User: The target is a DUF982 domain-containing protein from the Rhizobium/Agrobacterium group.

Target sequence: MPLNDVPWTLPVRIRLQCGLERTFTGAYDALDFLENEWPLRHGKRHERAVKTCRGVLNGIIPSTVAREAFVAACLEAGMPSVLAPWKGKPKTHPARPARLVAH

Starting nanobody, numbered sequentially like the target: QVQLQESGGGLVQAGGSLRLSCAVSGSVFSKLRIDWYRQAPGKQRELVASLSSSGITDYADSVKGRFTITRDNAKNTVYLQMNSLKPEDTAVYYCHAIERVDPLYGRRADYWGQGTQVTVSS

Backbone model:
């Protein structure tokens, strides 16, 4: 079944509980994290993030709705979003130059 | 089925460099997330570097600026370049692959290599 995995215009970087910063580019990545790597407690925002990410992949929810729901769920779990201004140009393809992204 | 074969470990002096390789066999290399983990004796296994299926890289703070994860799609191989090695980097290094089997319901399969020893002498 084809998935509607539209990349977020601005990726989300999350500081995980182990201290590593991890980048999420859309609902596919976020849903995988929400369901397979979530640290301990499933709060109300976790449930909403799962539903909205699935809705994006099914093509019935705008991608930005899932992005905001994911950020809120991560914050609820003690994983705040972080900025990565030193890179302004995220590397998405190792064989191609990264694009310049204004912060 | 995904299989991982690590190589490139060994003994190196502090300040030196090593390049680890993880050869991945399977029909969907480009869809995998590939991570490098390490485990020192008596410590928990820790995530060192991550390479998403879209090519995004992330690193643990302890190795940022010294380690670089890259991939060669033609060879189905992921590399971990380790520069400016410290004795604290001594550990068994593991390649880890994640394949999404059912993305709508979050089901995935995890695959682990057998590990390669890296020893950094002071």
């Amino acid at each position: 079944m084809p998935l509607n995995d539209v990349p977020w215009t601005l990726p989300v970087r999350i500081r995980l509980q182990c201290g590593l910063e991890r980048t999420f580019t859309g609902a596919y990545d976020a849903l995988d994290f929400l369901e397979n790597e979530w640290p301990l407690r499933h709060g109300k925002r976790h449930e909403r993030a799962v539903k909205t990410c699935r809705g994006v992949l099914n093509g019935i929810i705008p991608s930005t709705v899932a992005r905001e729901a994911f950020v809120a769920a991560c914050l609820e779990a003690g994983m705040p979003s972080v900025l990565a201004p030193w890179k302004g140009k995220p590397k998405t393809h190792p064989a191609r130059p990264a694009r310049l992204v204004a912060h | 089925q995904v299989q991982l074969q690590e190589s490139g470990g060994g003994l190196v002096q502090a300040g030196g460099s090593l390049r680890l390789s993880c050869a991945v066999s399977g029909s969907v290399f480009s869809k995998l997330r590939i991570d490098w983990y390490r485990q020192a004796p008596g410590k928990q296994r820790e995530l060192v570097a991550s390479l998403s299926s879209s090519g995004i890289t992330d690193y643990a703070d302890s190795v940022k600026g010294r380690f670089t994860i890259t991939r060669d799609n033609a060879k189905n191989t992921v590399y971990l370049q380790m520069n400016s090695l410290k004795p604290e980097d001594t550990a068994v290094y593991y390649c880890h692959a994640i394949e999404r089997v059912d993305p709508l319901y979050g089901r995935r399969a995890d695959y682990w290599g057998q590990g390669t020893q890296v020893t950094v002498s002071s």

Every structure and outcome here comes from computation, and none is confirmed by experiment.

In the first trial, could G106D in the binder's CDR3 weaken the interaction with the target?

Reply: Yes, it is predicted to weaken it. The substitution puts a negative charge where flexible glycine has no side chain. Neither version settles into a reliable pose, so contacts cannot explain the loss. The starting design remains the baseline.

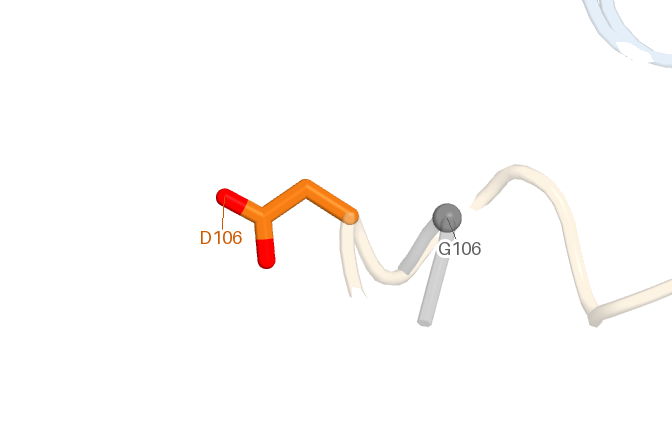
G106D, with the old binder overlaid on the new pose and no target residue near enough to draw; close-ups show old side chains in gray, new ones in orange and target residues in blue. The close-ups each come from a single predicted structure, whose polar contacts are dashed; the text counts only contacts that most of the models share.

User: Explain how L104S, also in CDR3, changes binding.

Reply: It is predicted to erode binding. A hydrophobic side chain becomes small and polar, but with both placements uncertain, no particular contact can be blamed. L104 stays.

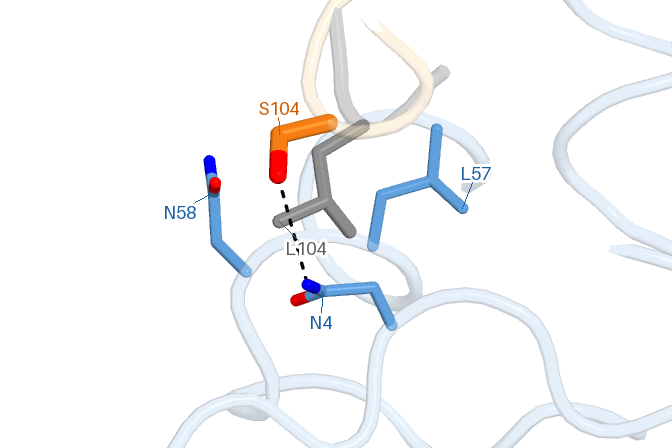
L104S with target N4, L57 and N58, the old binder overlaid on the new pose.

User: Is the CDR3 variant with P103I, A109E and D110E an improvement or a regression over the baseline?

Reply: A predicted regression. It removes a rigid proline, adds a negative charge and lengthens an acidic side chain. There is still no dependable pose, and the three effects cannot be separated. All are dropped.

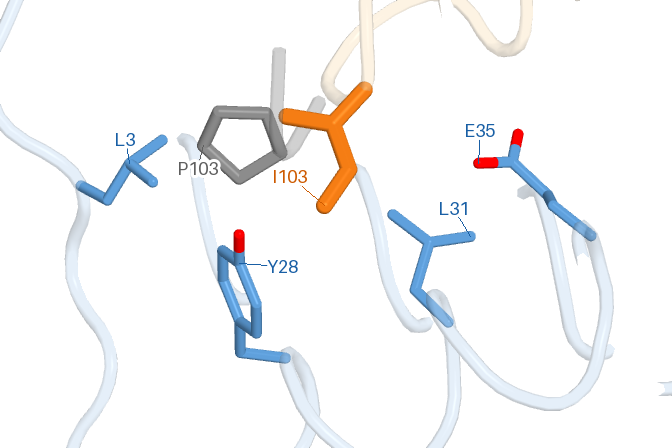
P103I with target L3, Y28, L31 and E35.

User: Tighter or looser binding after S54V in CDR2?

Reply: Neither, really, according to the prediction. Trading a hydroxyl for a small hydrophobic branch leaves the placement as uncertain as before, and the baseline keeps S54.

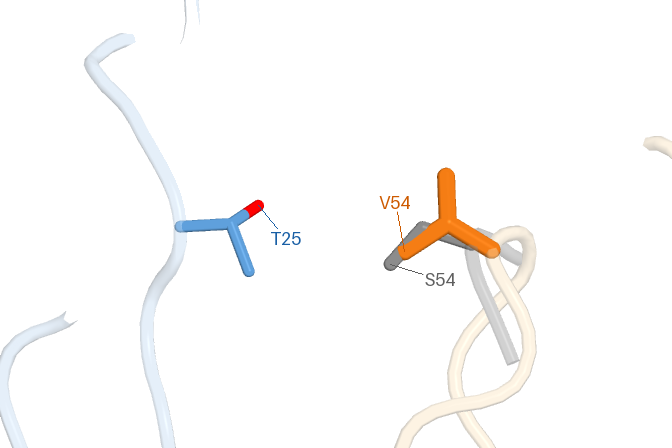
S54V with target T25.

User: Could L104V weaken the interaction?

Reply: Yes, the prediction is that it does, again without a trustworthy pose. Valine is hydrophobic yet loses as serine does, which suggests that leucine's length or shape matters here. L104 stays.

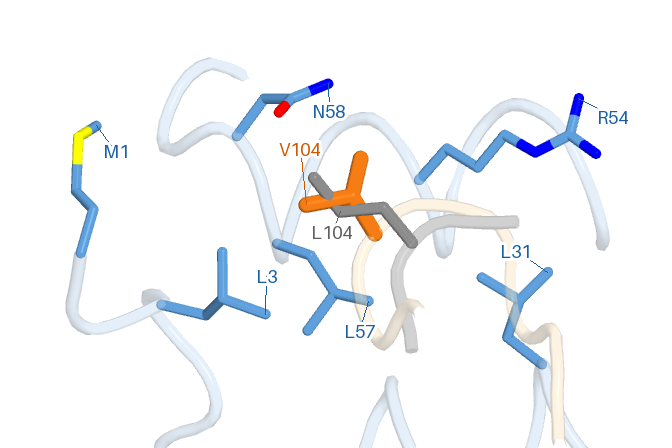
L104V with target M1, L3, L31, R54, L57 and N58.

User: How do R33S in CDR1 and I56P and D58M in CDR2 together change binding?

Reply: They erode predicted binding. Two charges disappear and a proline constrains CDR2, but there are no reliable contacts before or after to show which matters. The baseline is unchanged.

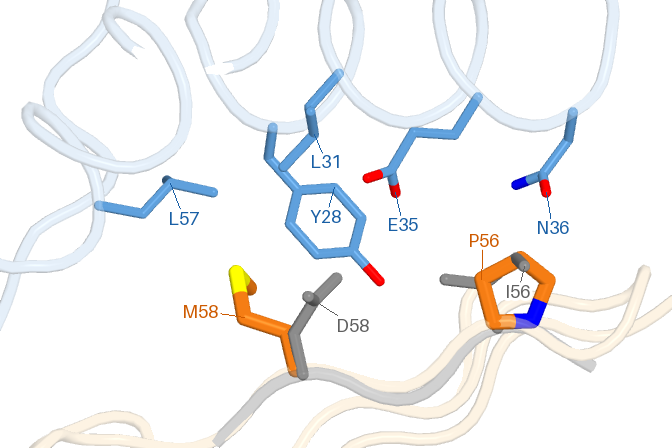
D58M and I56P with target Y28, L31, E35, N36 and L57, the old binder overlaid on the new pose.

User: Is Y59S in CDR2 an improvement or a regression?

Reply: A predicted improvement, and the binder now takes a well-defined pose. Its S59 only grazes target L20, which seems too little to explain the gain. Perhaps removing the bulky ring helps this part of the binder settle against the target. Y59S enters the baseline.

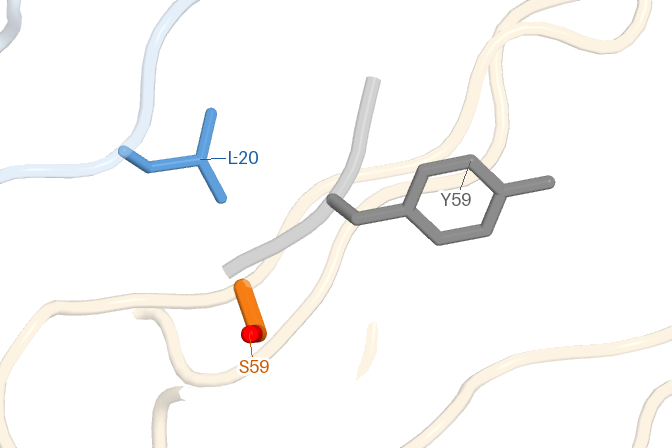
Y59S with target L20.

User: Tighter or looser after P103I alone on this baseline?

Reply: Much looser, in the prediction. Binder P103 lightly touches target Y28 and L57, whereas with isoleucine the whole pose becomes uncertain. Since those contacts are so light, proline probably matters for holding CDR3 in shape. That also fits the earlier loss involving P103I. Proline stays.

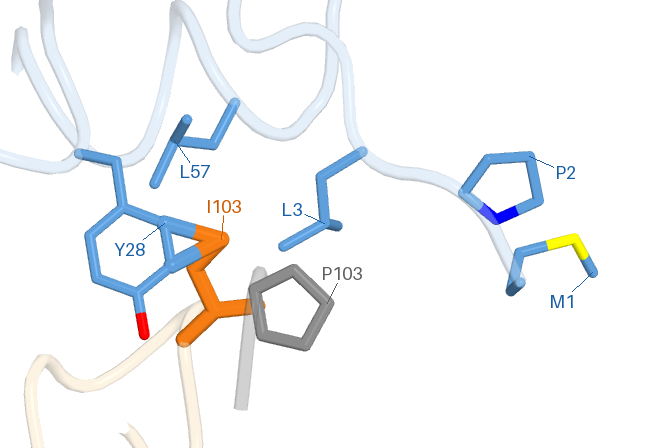
P103I with target M1, P2, L3, Y28 and L57.

User: Could D58G in CDR2, with G106S and R108I in CDR3, weaken the interaction?

Reply: Yes, it is expected to weaken it greatly, and the defined pose is lost. In the baseline, binder D58 rests on target L20 and hydrogen-bonds to the backbone of E21, despite lying near that residue's like charge. Binder G106 skims target Y28, L31 and D32. Binder R108 forms salt bridges with target D32 and E37 and lies against N36.

Glycine and isoleucine cannot make those side-chain hydrogen bonds or salt bridges, and serine may crowd a close approach. Any of these could contribute, and none is kept.

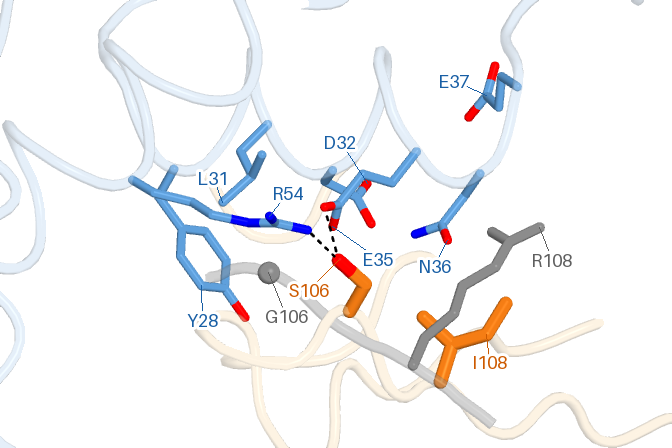
R108I and G106S with target Y28, L31, D32, E35, N36, E37 and R54.

User: What do D58H and R108Q together do to binding?

Reply: They sharply erode predicted binding, again leaving no reliable pose. Both replacements are polar, but glutamine lacks the charge to pair with target D32 and E37, and histidine may not fit where aspartate meets L20 and the E21 backbone. Polarity alone seems insufficient at one or both positions. D58 and R108 stay.

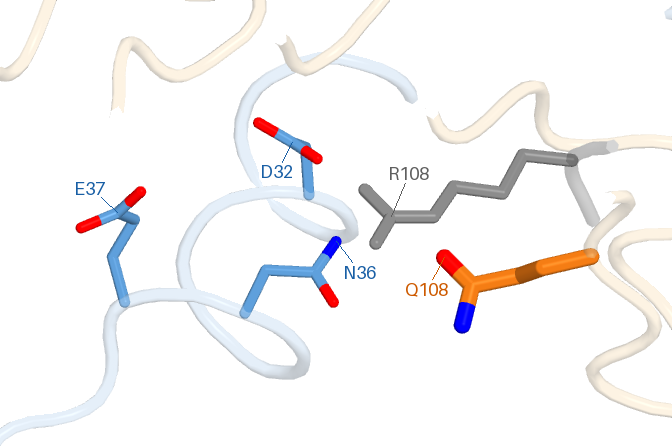
R108Q with target D32, N36 and E37.

User: Is S30D in CDR1 with S52Q in CDR2 an improvement or a regression?

Reply: An improvement, as computed. Binder position 30 makes no lasting contact with either side chain. S52 makes none either, but Q52 lies against target R22 and hydrogen-bonds to the backbone of T23. Glutamine's reach to this target strand is a plausible reason, though the trial does not separate it from S30D. Both join the baseline.

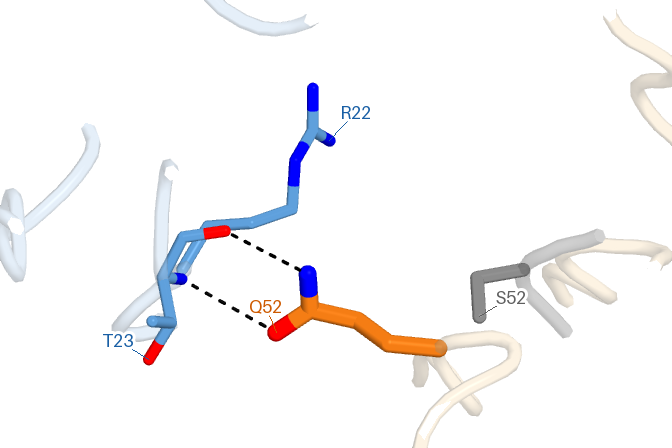
S52Q with target R22 and T23.

User: Tighter or looser after V101M in CDR3?

Reply: Neither; predicted binding is about the same. Both valine and methionine hydrogen-bond to target Y28 through the binder's backbone, which may be why the side chain makes little difference. V101 stays.

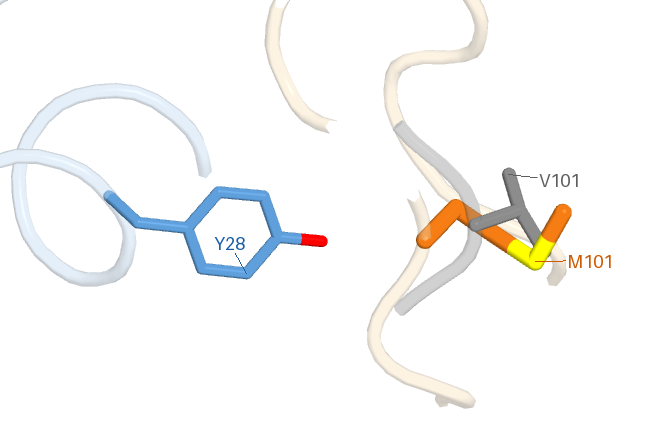
V101M with target Y28.

User: Could K31I in CDR1 weaken the interaction?

Reply: Unlikely; it is predicted to strengthen it. Neither lysine nor isoleucine here has a steady contact with the target, but other contacts rearrange. Binder L32 now packs against target Y28, and framework L47 against target C18. Binder P103 trades target L3 and Y28 for P2, while binder L104 loses its packing with target L57. The benefit looks indirect, perhaps through how CDR1 sits, and the contacts do not settle its cause. K31I is carried forward.

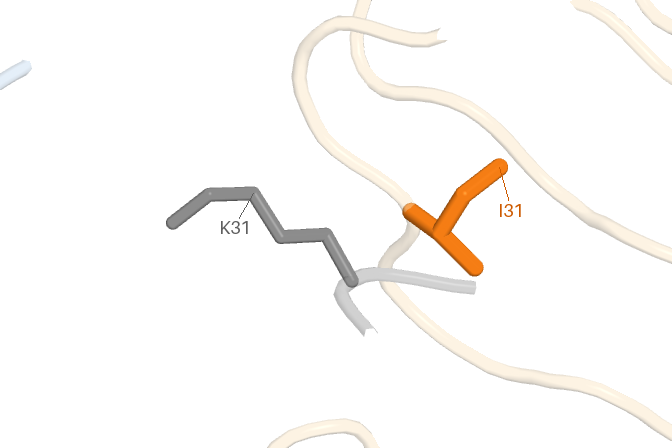
K31I, with no target residue near enough to draw.

User: How do E99R, R100Y and R108N, all in CDR3, change binding?

Reply: They severely erode predicted binding, and the pose is no longer reliable. In the baseline, binder E99 has no steady contact, R100 lies against target P2 and Y28 and forms a salt bridge with D5, and R108 pairs with target D32 and E37. Tyrosine and asparagine can form none of those salt bridges. Every variant replacing R108 fares badly, which points to its importance, although it is never changed alone. The baseline stands.

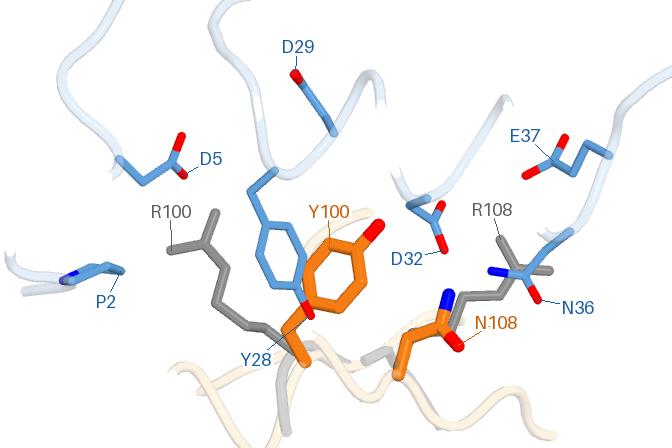
R100Y and R108N with target P2, D5, Y28, D29, D32, N36 and E37, the variant overlaid on the earlier pose.

User: Is V28T in CDR1, with I98V and R100I in CDR3, an improvement or a regression?

Reply: A predicted improvement, with a shift in pose. Binder position 28 has no steady contact before or after, and shortening I98 removes its faint contacts with target D32 and E37. I100 gives up arginine's salt bridge to target D5 and its contact with P2. It now packs against target Y28, D29 and D32, with a backbone hydrogen bond to Y28.

Binder P103 moves from target P2 onto Y28, L31 and D32. Meanwhile, binder L32 loses its packing with target Y28, and binder R107 its backbone hydrogen bond to that residue. A compact side chain at 100 may seat CDR3 better on this helix, but the gain belongs to the three substitutions together. All enter the baseline.

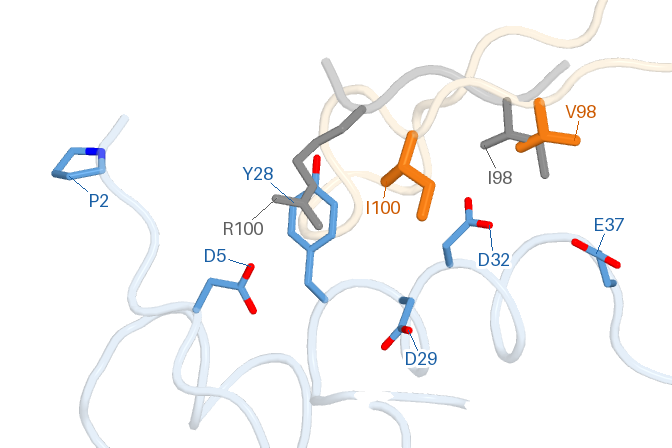
R100I and I98V with target P2, D5, Y28, D29, D32 and E37.

User: Tighter or looser after Q52N with I100R?

Reply: Far looser, by prediction, and the pose shifts. The shorter N52 only brushes target T23 and loses glutamine's hydrogen bond to its backbone. R100 regains the salt bridge with target D5 and still lies against Y28, but lacks isoleucine's backbone hydrogen bond and its packing with D29 and D32. Binder L47 also leaves target C18, and binder P103 leaves target D32. The salt bridge apparently cannot make up for these losses, though the two substitutions are not tested apart. Neither is kept.

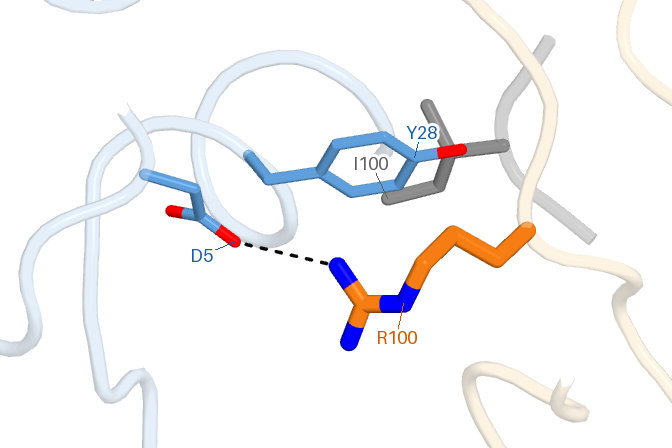
I100R with target D5 and Y28, the old binder overlaid on the new pose.

User: Which design is best overall?

Reply: The one carrying V28T, S30D, K31I, S52Q, Y59S, I98V and R100I. Its predicted binding is far better than the starting design's, and its interface is modelled with confidence.

Final sequence: QVQLQESGGGLVQAGGSLRLSCAVSGSTFDILRIDWYRQAPGKQRELVASLQSSGITDSADSVKGRFTITRDNAKNTVYLQMNSLKPEDTAVYYCHAVEIVDPLYGRRADYWGQGTQVTVSS

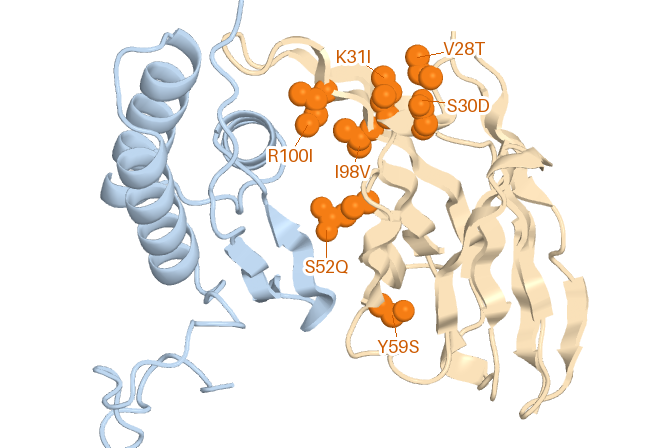
The final complex, with the target in pale blue, the binder in pale orange and side chains that differ from the start as orange spheres.

User: What does this target want from a binder?

Reply: The predictions favor a binder that covers two surfaces. On the target's helices, they favor compact nonpolar side chains from CDR3: I100 against target Y28, D29 and D32, and P103 against Y28, L31 and D32. A full-length leucine at 104 reaches target L3, R54, L57 and N58, and G106 hydrogen-bonds through its backbone to target E35. The acidic patch appears to suit positive charge, with binder R108 pairing with target D32 and E37, and binder R33 also with E37.

Along the target's strands, they favor a mix of packing and backbone hydrogen bonds. Binder Q52 reaches the backbone of target T23, with binder I56 packed against that residue, and binder D58 bonds to the backbone of target E21. Binder L47, S50, D58 and A60 cover target C18 and L20, while framework D61 forms a salt bridge with target R15 and a backbone hydrogen bond with C18. Small serine is preferred over tyrosine at binder position 59, and isoleucine over lysine at 31, both probably for indirect reasons.

The predictions argue most directly against isoleucine at 103, a smaller residue at 104 and aspartate at 106. On the evidence of combined substitutions only, they also discourage replacing D58 or R108, shortening Q52, or giving up I100 to regain the salt bridge with target D5.